A glutamate on a helix near the N-terminus, flanked by leucine, lysine and arginine side chains, marked the modelled binding site on the target, a DUF4440 domain-containing protein from Alphaproteobacteria. The binder was a nanobody of 125 residues. All structures and changes in binding described here were predicted by computation, and none was measured.

Target sequence: MNNHDAKELLRVYEQYMACFLANDMDGINSLVTFPITYIADGQAKQLYSFPITPKEMMESKAWDTTIDVQTHVHGVNSSKGHIVSSGTRIRKDQSIIEKYTAFYAFTKTNNCWKMFAISDVILDLQVS

Starting nanobody: EVQLVESGGGLVQPGGSLRLSCAASGFTSIFSIIAWFRQAPGKEREGVSGINPHQGRTYYADSVKGRFTISSDNAKNTVYLQMNSLRPEDTAVYYCAREDYPLTKDLDPFEPDYWGKGTLVTVSS

Structure prediction before any mutation:
């Protein structure tokens, strides 16, 4: 794994996270190649808008923030890279909404990394 | 410009305690690790402890586990190393270091982007 490419990809992912936390959809869209492939519920869909927005997450799940985030590069070369990130979504009262893991595929064209596929998994929670 | 400024070094008797501070300026990434290294005279510099201030994850060398505690105060952009039960072999110049996009979870390898100037800790009767 090329360390320079891996660190550059982490920097791009950090930009995506910052835009997500700021509800900056123009910023998110600038980091995406459309159509983006969204893989969920046993289906792969080509979308011309970003499928996971902070506004919808707040409205549908009462999402406040995400904790226990772990992010790793799982392969990268000069033109393509994979990131896996996991976290715990919580409400304002710190109760847990869900834990997830998400896979992101990025492509580098014109010396610019952009996301072109995303697949997430909502993990089962255990009570005790 | 990123600067790391260590403080809190000094002379202490064996069994004593010191608290080192690393005041950091500049932007950190959510992945940044801030770590302490030390170098005794005639020896290679070695990793002591590290922390990701955003995630709270900590790392310790085996030689200091149970005696040293690393922590951060994000409001002050400062990382602390509490050193208890000090021994003469802890005598060294202690350096603060920072890597913004580390690719490993441990301090080996740790490839800092920035280093402080160091603070001397002497453990002697």

Residues were numbered sequentially along each chain, not by an antibody scheme. In the starting model, the glutamate, target E14, met I30 and F31 of the binder's CDR1 loop and Y101 of CDR3. Binder E99 and L103 engaged earlier turns of the same helix, and Q55 of CDR2 hydrogen-bonded to the backbone of target V69. Each trial made substitutions in the best nanobody so far, termed the parent, and was compared with it.

Trial 1 combined N52S, R57N and P102A. N52 had no steady target contact, while R57 grazed target Q70 and P102 grazed target L10. When assessed, the variant was predicted to outperform the parent and replaced it. N57 formed a hydrogen bond to target Q70, binder Q55 shifted from target V69 to Q70, and binder S29 gained a hydrogen bond to target E14. S52 and A102 added no contacts. A short amide may have suited the target glutamine better than a long arginine did, although no substitution was tested alone.

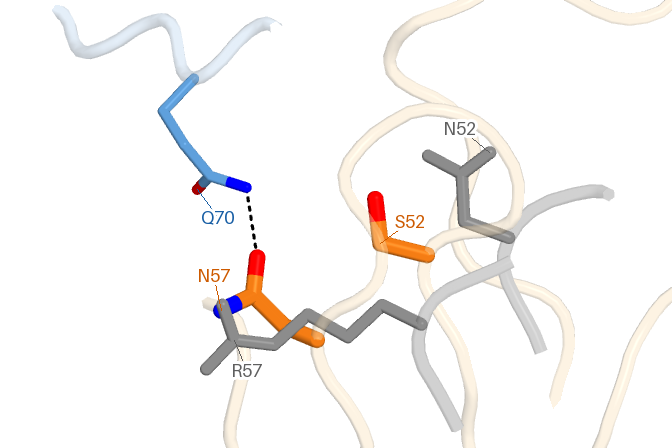
R57N and N52S are shown with target Q70, with old side chains in gray, new ones in orange and target residues in blue. Throughout, dashed lines are the polar contacts of just the one model drawn; some don't hold up in repeat predictions, and the text doesn't count them.

Trial 2 paired L103I with P112A. L103 lay against target N3, A6 and K7, and P112 made no lasting contact. Against the target, the variant performed better than the parent in the prediction, and both substitutions were kept. I103 retained the same partners and A112 stayed out of contact, but binder E111 gained a hydrogen bond to target N3. Either the altered branching or the loss of proline could have adjusted how CDR3 met the start of the helix.

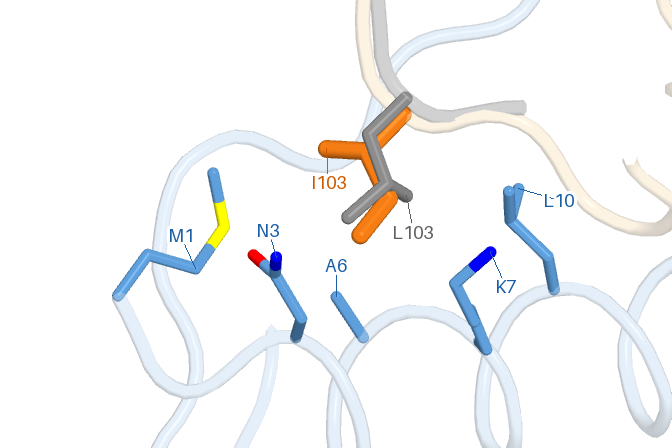
L103I is shown with target M1, N3, A6, K7 and L10.

Trial 3 introduced F31L and Y101V. F31 rested on target L10, Y13, E14 and T71, while Y101 spanned target K7, L10, R11 and E14 and hydrogen-bonded to E14. With these substitutions in the binder, predicted affinity fell sharply, and the parent was retained. The variant could not be placed reliably on the target. Exchanging both aromatic rings for smaller side chains probably removed much of the packing around target L10.

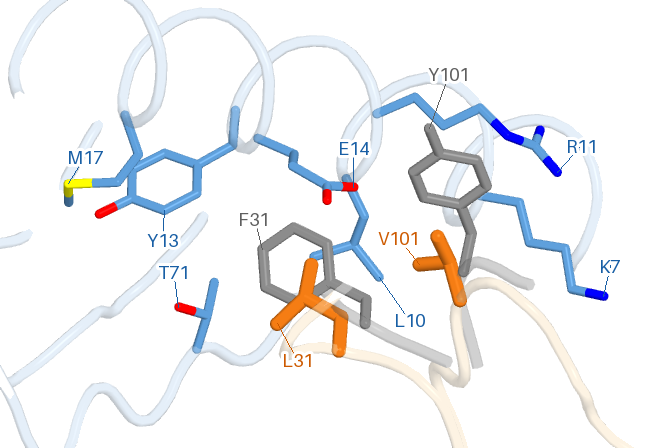
Y101V and F31L are shown with target residues including K7, L10, Y13 and E14.

Trial 4 made Y101P, I103T and E111I in CDR3. Y101 and I103 lay along the target helix, and E111 formed a hydrogen bond to target N3 and a salt bridge with target K7. On assessment, the binder was predicted to underperform the parent by a wide margin and was set aside. No dependable binding mode emerged. The loss of a ring, a hydrophobic surface and a complementary charge could each have contributed, as could the backbone restriction imposed by proline.

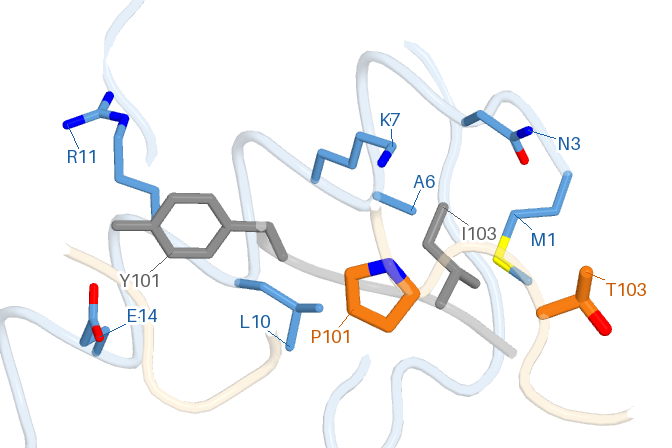
Y101P and I103T are overlaid on the parent's pose, with target residues including N3, K7, L10 and E14.

Trial 5 tested S29Y and N57E, at positions that hydrogen-bonded to target E14 and Q70, respectively. The variant's computed performance against the target was far worse than the parent's, and it was discarded. Its placement was uncertain, so the cause could only be inferred. Tyrosine may have been too bulky for the space serine occupied, or the longer, charged glutamate may have fitted poorly beside target Q70.

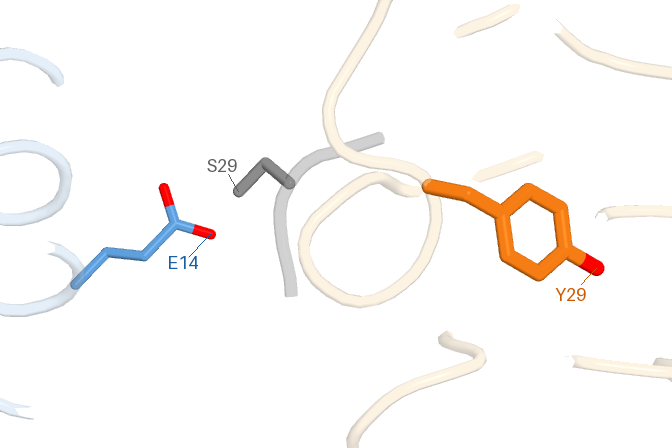
S29Y is overlaid on the parent's pose beside target E14.

Trial 6 combined F31L with the reversion N57R, altering the ring that lay on target L10 and Y13 and the amide that bonded to target Q70. Once these were introduced, expected affinity dropped steeply, and the parent stood. The model gave no trustworthy pose. Because the starting design had accommodated R57, and trial 3 had also contained F31L, leucine at position 31 was the likelier cause, though it was never isolated.

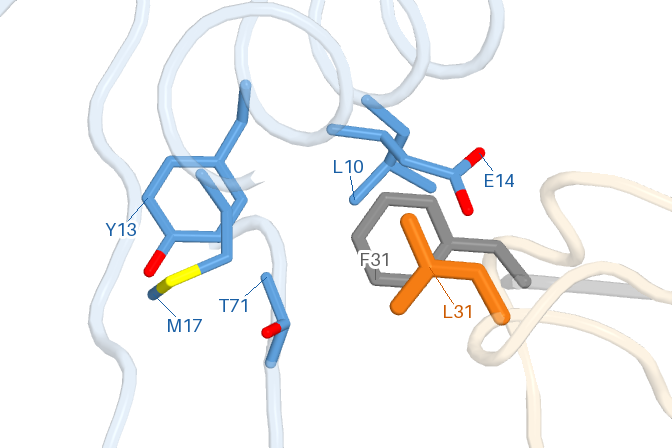
F31L is shown with target L10, Y13, E14, M17 and T71.

Trial 7 placed S29G and F31M in CDR1, where S29 hydrogen-bonded to target E14 and F31 bridged the helix and target T71. Evaluation predicted that this binder greatly underperformed the parent, and it was not kept. Its contacts could not be assigned with confidence. Glycine frees the backbone and methionine has a flexible side chain, so together they may have left the loop less well shaped for the helix.

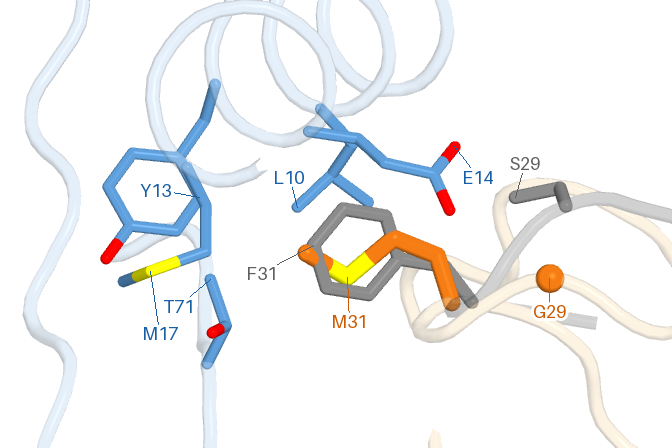
F31M and S29G are shown with target L10, Y13, E14, M17 and T71.

Trial 8 made the single substitution I33L, at a CDR1 position with no persistent target contact. Against the target, the variant was predicted to perform better than the parent, and it became the new parent. L33 likewise made no steady contact, so the interface did not explain the gain. An indirect effect on the packing that supports the loops was possible.

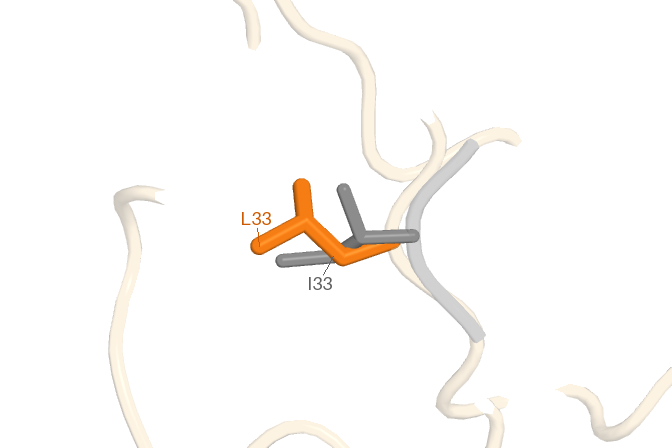
I33L is shown with no target residue close enough to be drawn.

Trial 9 tested Y101Q alone, replacing the tyrosine that lay across target K7, L10 and R11 and bonded to target E14. With glutamine in place, predicted affinity fell far below that of the parent, which was retained. No reliable complex was obtained. This trial isolated the importance of position 101: glutamine can donate hydrogen bonds, but it presumably lacked the reach and broad, flat surface of tyrosine.

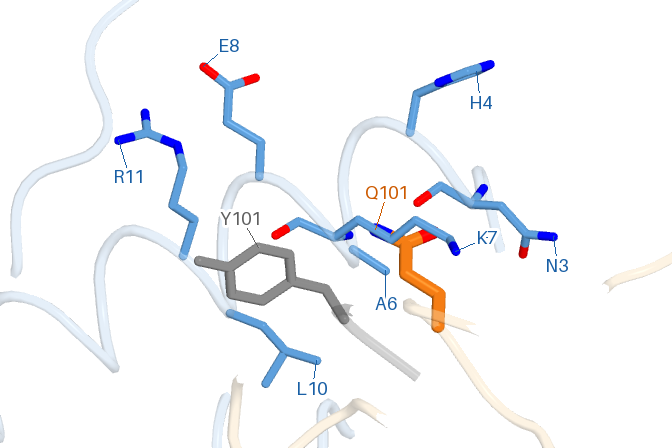
Y101Q is overlaid on the parent's pose, with target residues including K7, L10 and R11.

Trial 10 introduced I30M. I30 touched target E14 and M17 and formed a hydrogen bond to E14 through its backbone. When assessed, the binder performed much like the parent in the prediction, and isoleucine was kept. M30 reproduced the same contacts. The position probably tolerated the exchange because its hydrogen bond came from the main chain and either hydrophobic side chain could supply the packing.

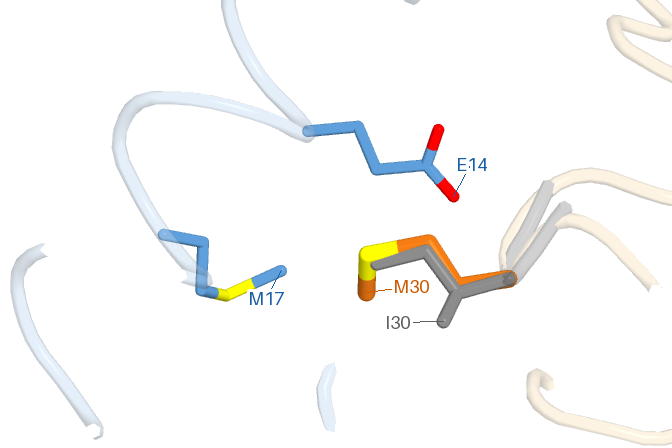
I30M is shown with target E14 and M17.

Trial 11 tested E111W, replacing the glutamate that bonded to target N3 and paired with target K7. The variant's modelled performance against the target was worse than the parent's, and it was dropped. W111 lay against target N3, H4 and K7. The backbones of binder D100 and Y101 gained hydrogen bonds to target K7, and binder F31 reached target M17. These additions apparently did not compensate for losing a carboxylate beside the positively charged lysine.

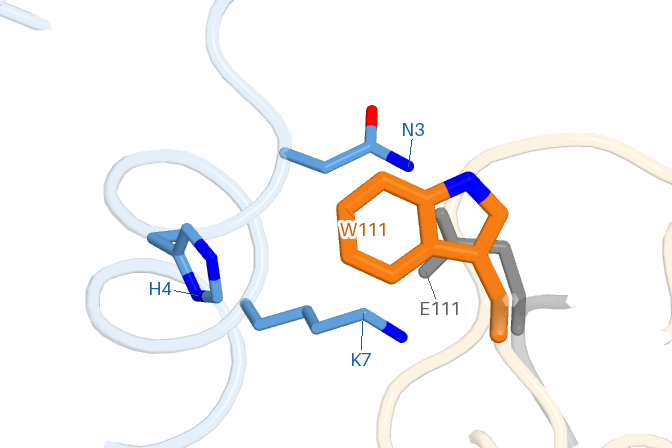
E111W is shown with target N3, H4 and K7.

Trial 12 combined N57Y, E99L and A102T. N57 bonded to target Q70, E99 formed a salt bridge with target K7, and A102 only brushed target L10. When these entered the binder, computed affinity declined steeply, and none was carried forward. The binding orientation was unresolved. Removing an acidic partner of target K7 was a plausible cause, consistent with trial 11, but the larger side chains at binder positions 57 and 102 could also have interfered.

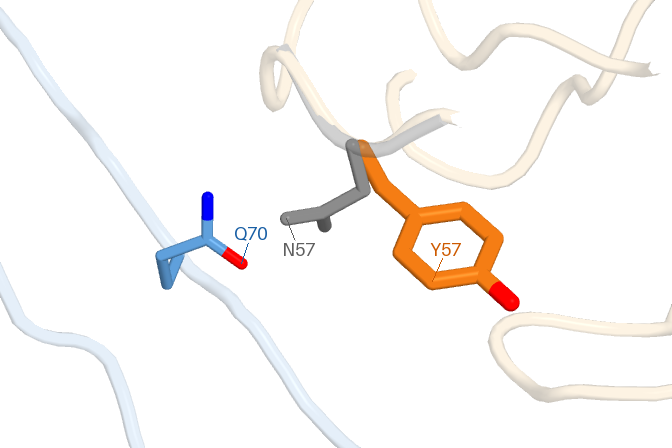
N57Y is overlaid on the parent's pose beside target Q70.

Trial 13 made H54R and Q55M in CDR2. H54 had marginal contact with target V69. Q55 lay against target Q70, bonded to it through the binder backbone, and also hydrogen-bonded to the backbone of target T71. On evaluation, the binder was predicted to underperform the parent and was set aside. R54 had no steady contact, and M55 kept the interactions with target Q70 but lost the bond to T71. Binder I103 also shifted from target N3 toward K7 and L10. Methionine's lack of an amide for pairing with the target strand may have accounted for part of the decline.

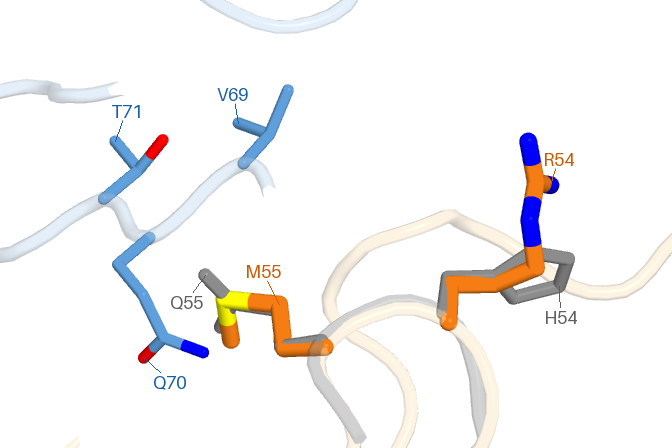
Q55M and H54R are shown with target V69, Q70 and T71.

Trial 14 introduced F27A, S29N and Y101H around target E14, which F27 touched lightly and to which S29 and Y101 were hydrogen-bonded. Against the target, the variant was predicted to fare far worse than the parent and was discarded. It adopted no well-defined pose. Histidine may have covered the helix less fully than tyrosine, although the effects of the CDR1 substitutions could not be separated.

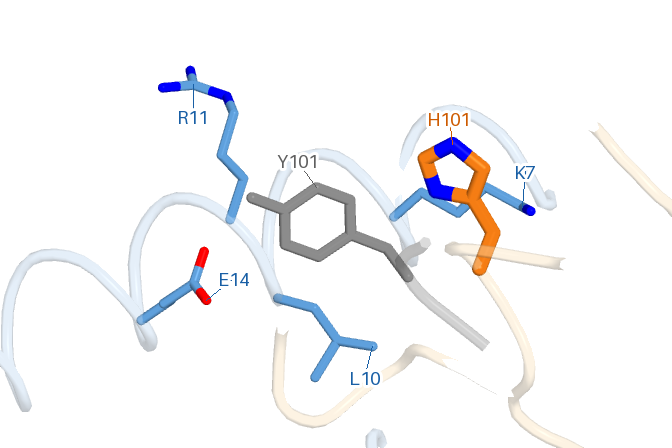
Y101H is overlaid on the parent's pose with target K7, L10, R11 and E14.

Trial 15 paired F31I with I34V. F31 contacted target L10, Y13, E14 and T71, whereas I34 had no steady target contact. With both in the binder, predicted affinity rose, and the variant became the parent. I31 packed against target L10 and E14 and added a backbone hydrogen bond to E14, while V34 remained out of contact. Binder H54 formed a backbone-to-backbone hydrogen bond with target T71, and binder Q55 reached target H72. Binder S29 lost its bond to target E14, I30 its packing with target M17, and Q55 its backbone bond to target Q70.

An aromatic ring was therefore not required at position 31. The β-branched isoleucine may have let CDR1 and CDR2 settle against the target in a way that leucine and methionine did not. Each had been tested with different accompanying substitutions, however, and I34V could have contributed here.

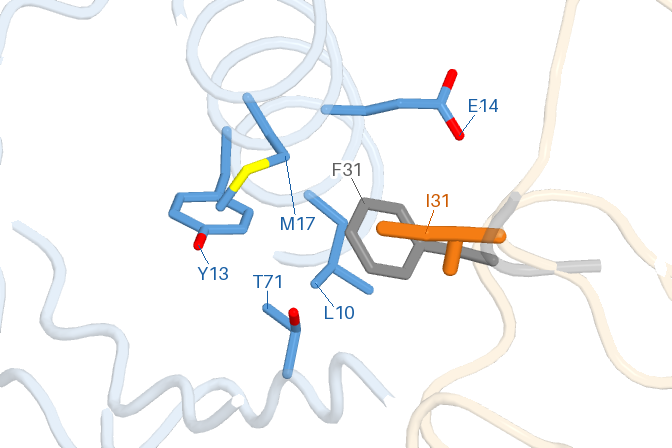
F31I is shown with target L10, Y13, E14, M17 and T71.

Trial 16 combined H54R with Y101F. H54 now paired with the backbone of target T71, and Y101 still lay along the helix, bonded to target E14. When assessed, the binder fell far short of the parent in the prediction and was not retained. No convincing pose was found. Phenylalanine keeps the ring but lacks the hydroxyl, which suggested that the bond to target E14 mattered. H54R, also present in the decline of trial 13, may have shared responsibility.

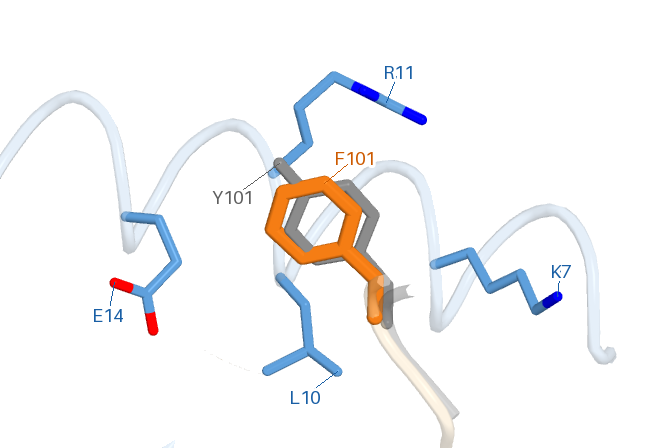
Y101F is shown with target K7, L10, R11 and E14.

Trial 17 tested Y101H with I103N. Y101 covered target K7, L10, R11 and E14, and I103 rested on target N3 and A6. Against the target, the variant's computed performance was far worse, and the parent stood. H101 still hydrogen-bonded to target E14 but no longer packed against it, and N103 moved to target A6, L10 and V73. Binder S29 regained its bond to target E14, whereas binder I31 lost contact with target L10 and binder Q55 with target H72. A hydrogen bond from position 101 thus appeared insufficient when the ring was smaller and position 103 was polar.

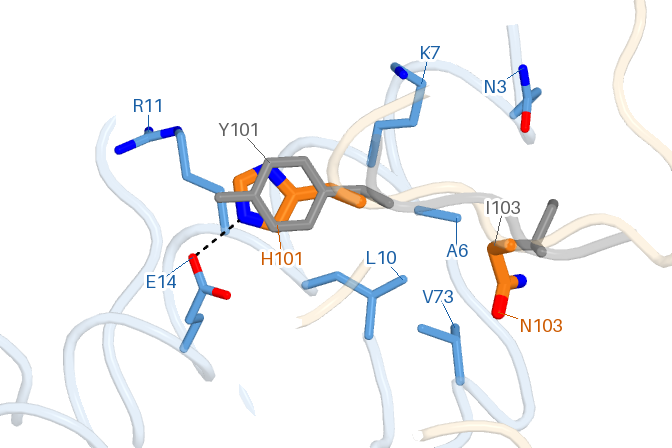
Y101H and I103N are shown with target N3, A6, K7, L10, R11, E14 and V73.

The best design overall was that of trial 15, which carried F31I, I33L, I34V, N52S, R57N, P102A, L103I and P112A. It was predicted to bind far better than the starting nanobody, and its interface was modelled with confidence.

Final nanobody: EVQLVESGGGLVQPGGSLRLSCAASGFTSIISLVAWFRQAPGKEREGVSGISPHQGNTYYADSVKGRFTISSDNAKNTVYLQMNSLRPEDTAVYYCAREDYAITKDLDPFEADYWGKGTLVTVSS

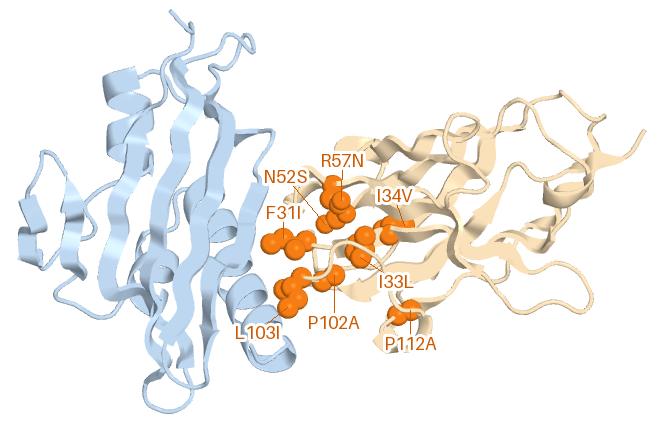
The whole final complex is shown with the target in pale blue, the binder in pale orange and the side chains that differ from the start as orange spheres.

Overall, the predictions favored a binder that covered the target helix from N3 to E14 while supplying partners for its charged residues. Tyrosine at binder position 101 offered both a broad ring over target K7, L10 and R11 and a hydroxyl for target E14, and every variant lacking it fared far worse. Hydrophobic side chains on either side completed the packing, with binder I31 on target L10 and E14 and binder I103 on target N3 and A6. The backbones of binder residues 30 and 31 also bonded to target E14, and position 30 accepted isoleucine or methionine. Binder E99 supplied an acidic partner for target K7. On the adjacent strand, the backbone of binder H54 paired with target T71 and binder Q55 lay against target H72.

The predictions disfavored replacing binder Y101 or exchanging E111 for tryptophan, despite the contacts that the latter added. On the weaker evidence of combined substitutions, they also disfavored leucine or methionine at binder position 31, arginine at 54, loss of the acid at 99 and polar side chains at 103. Conservative substitutions outside direct contact, such as I33L, could still improve predicted binding.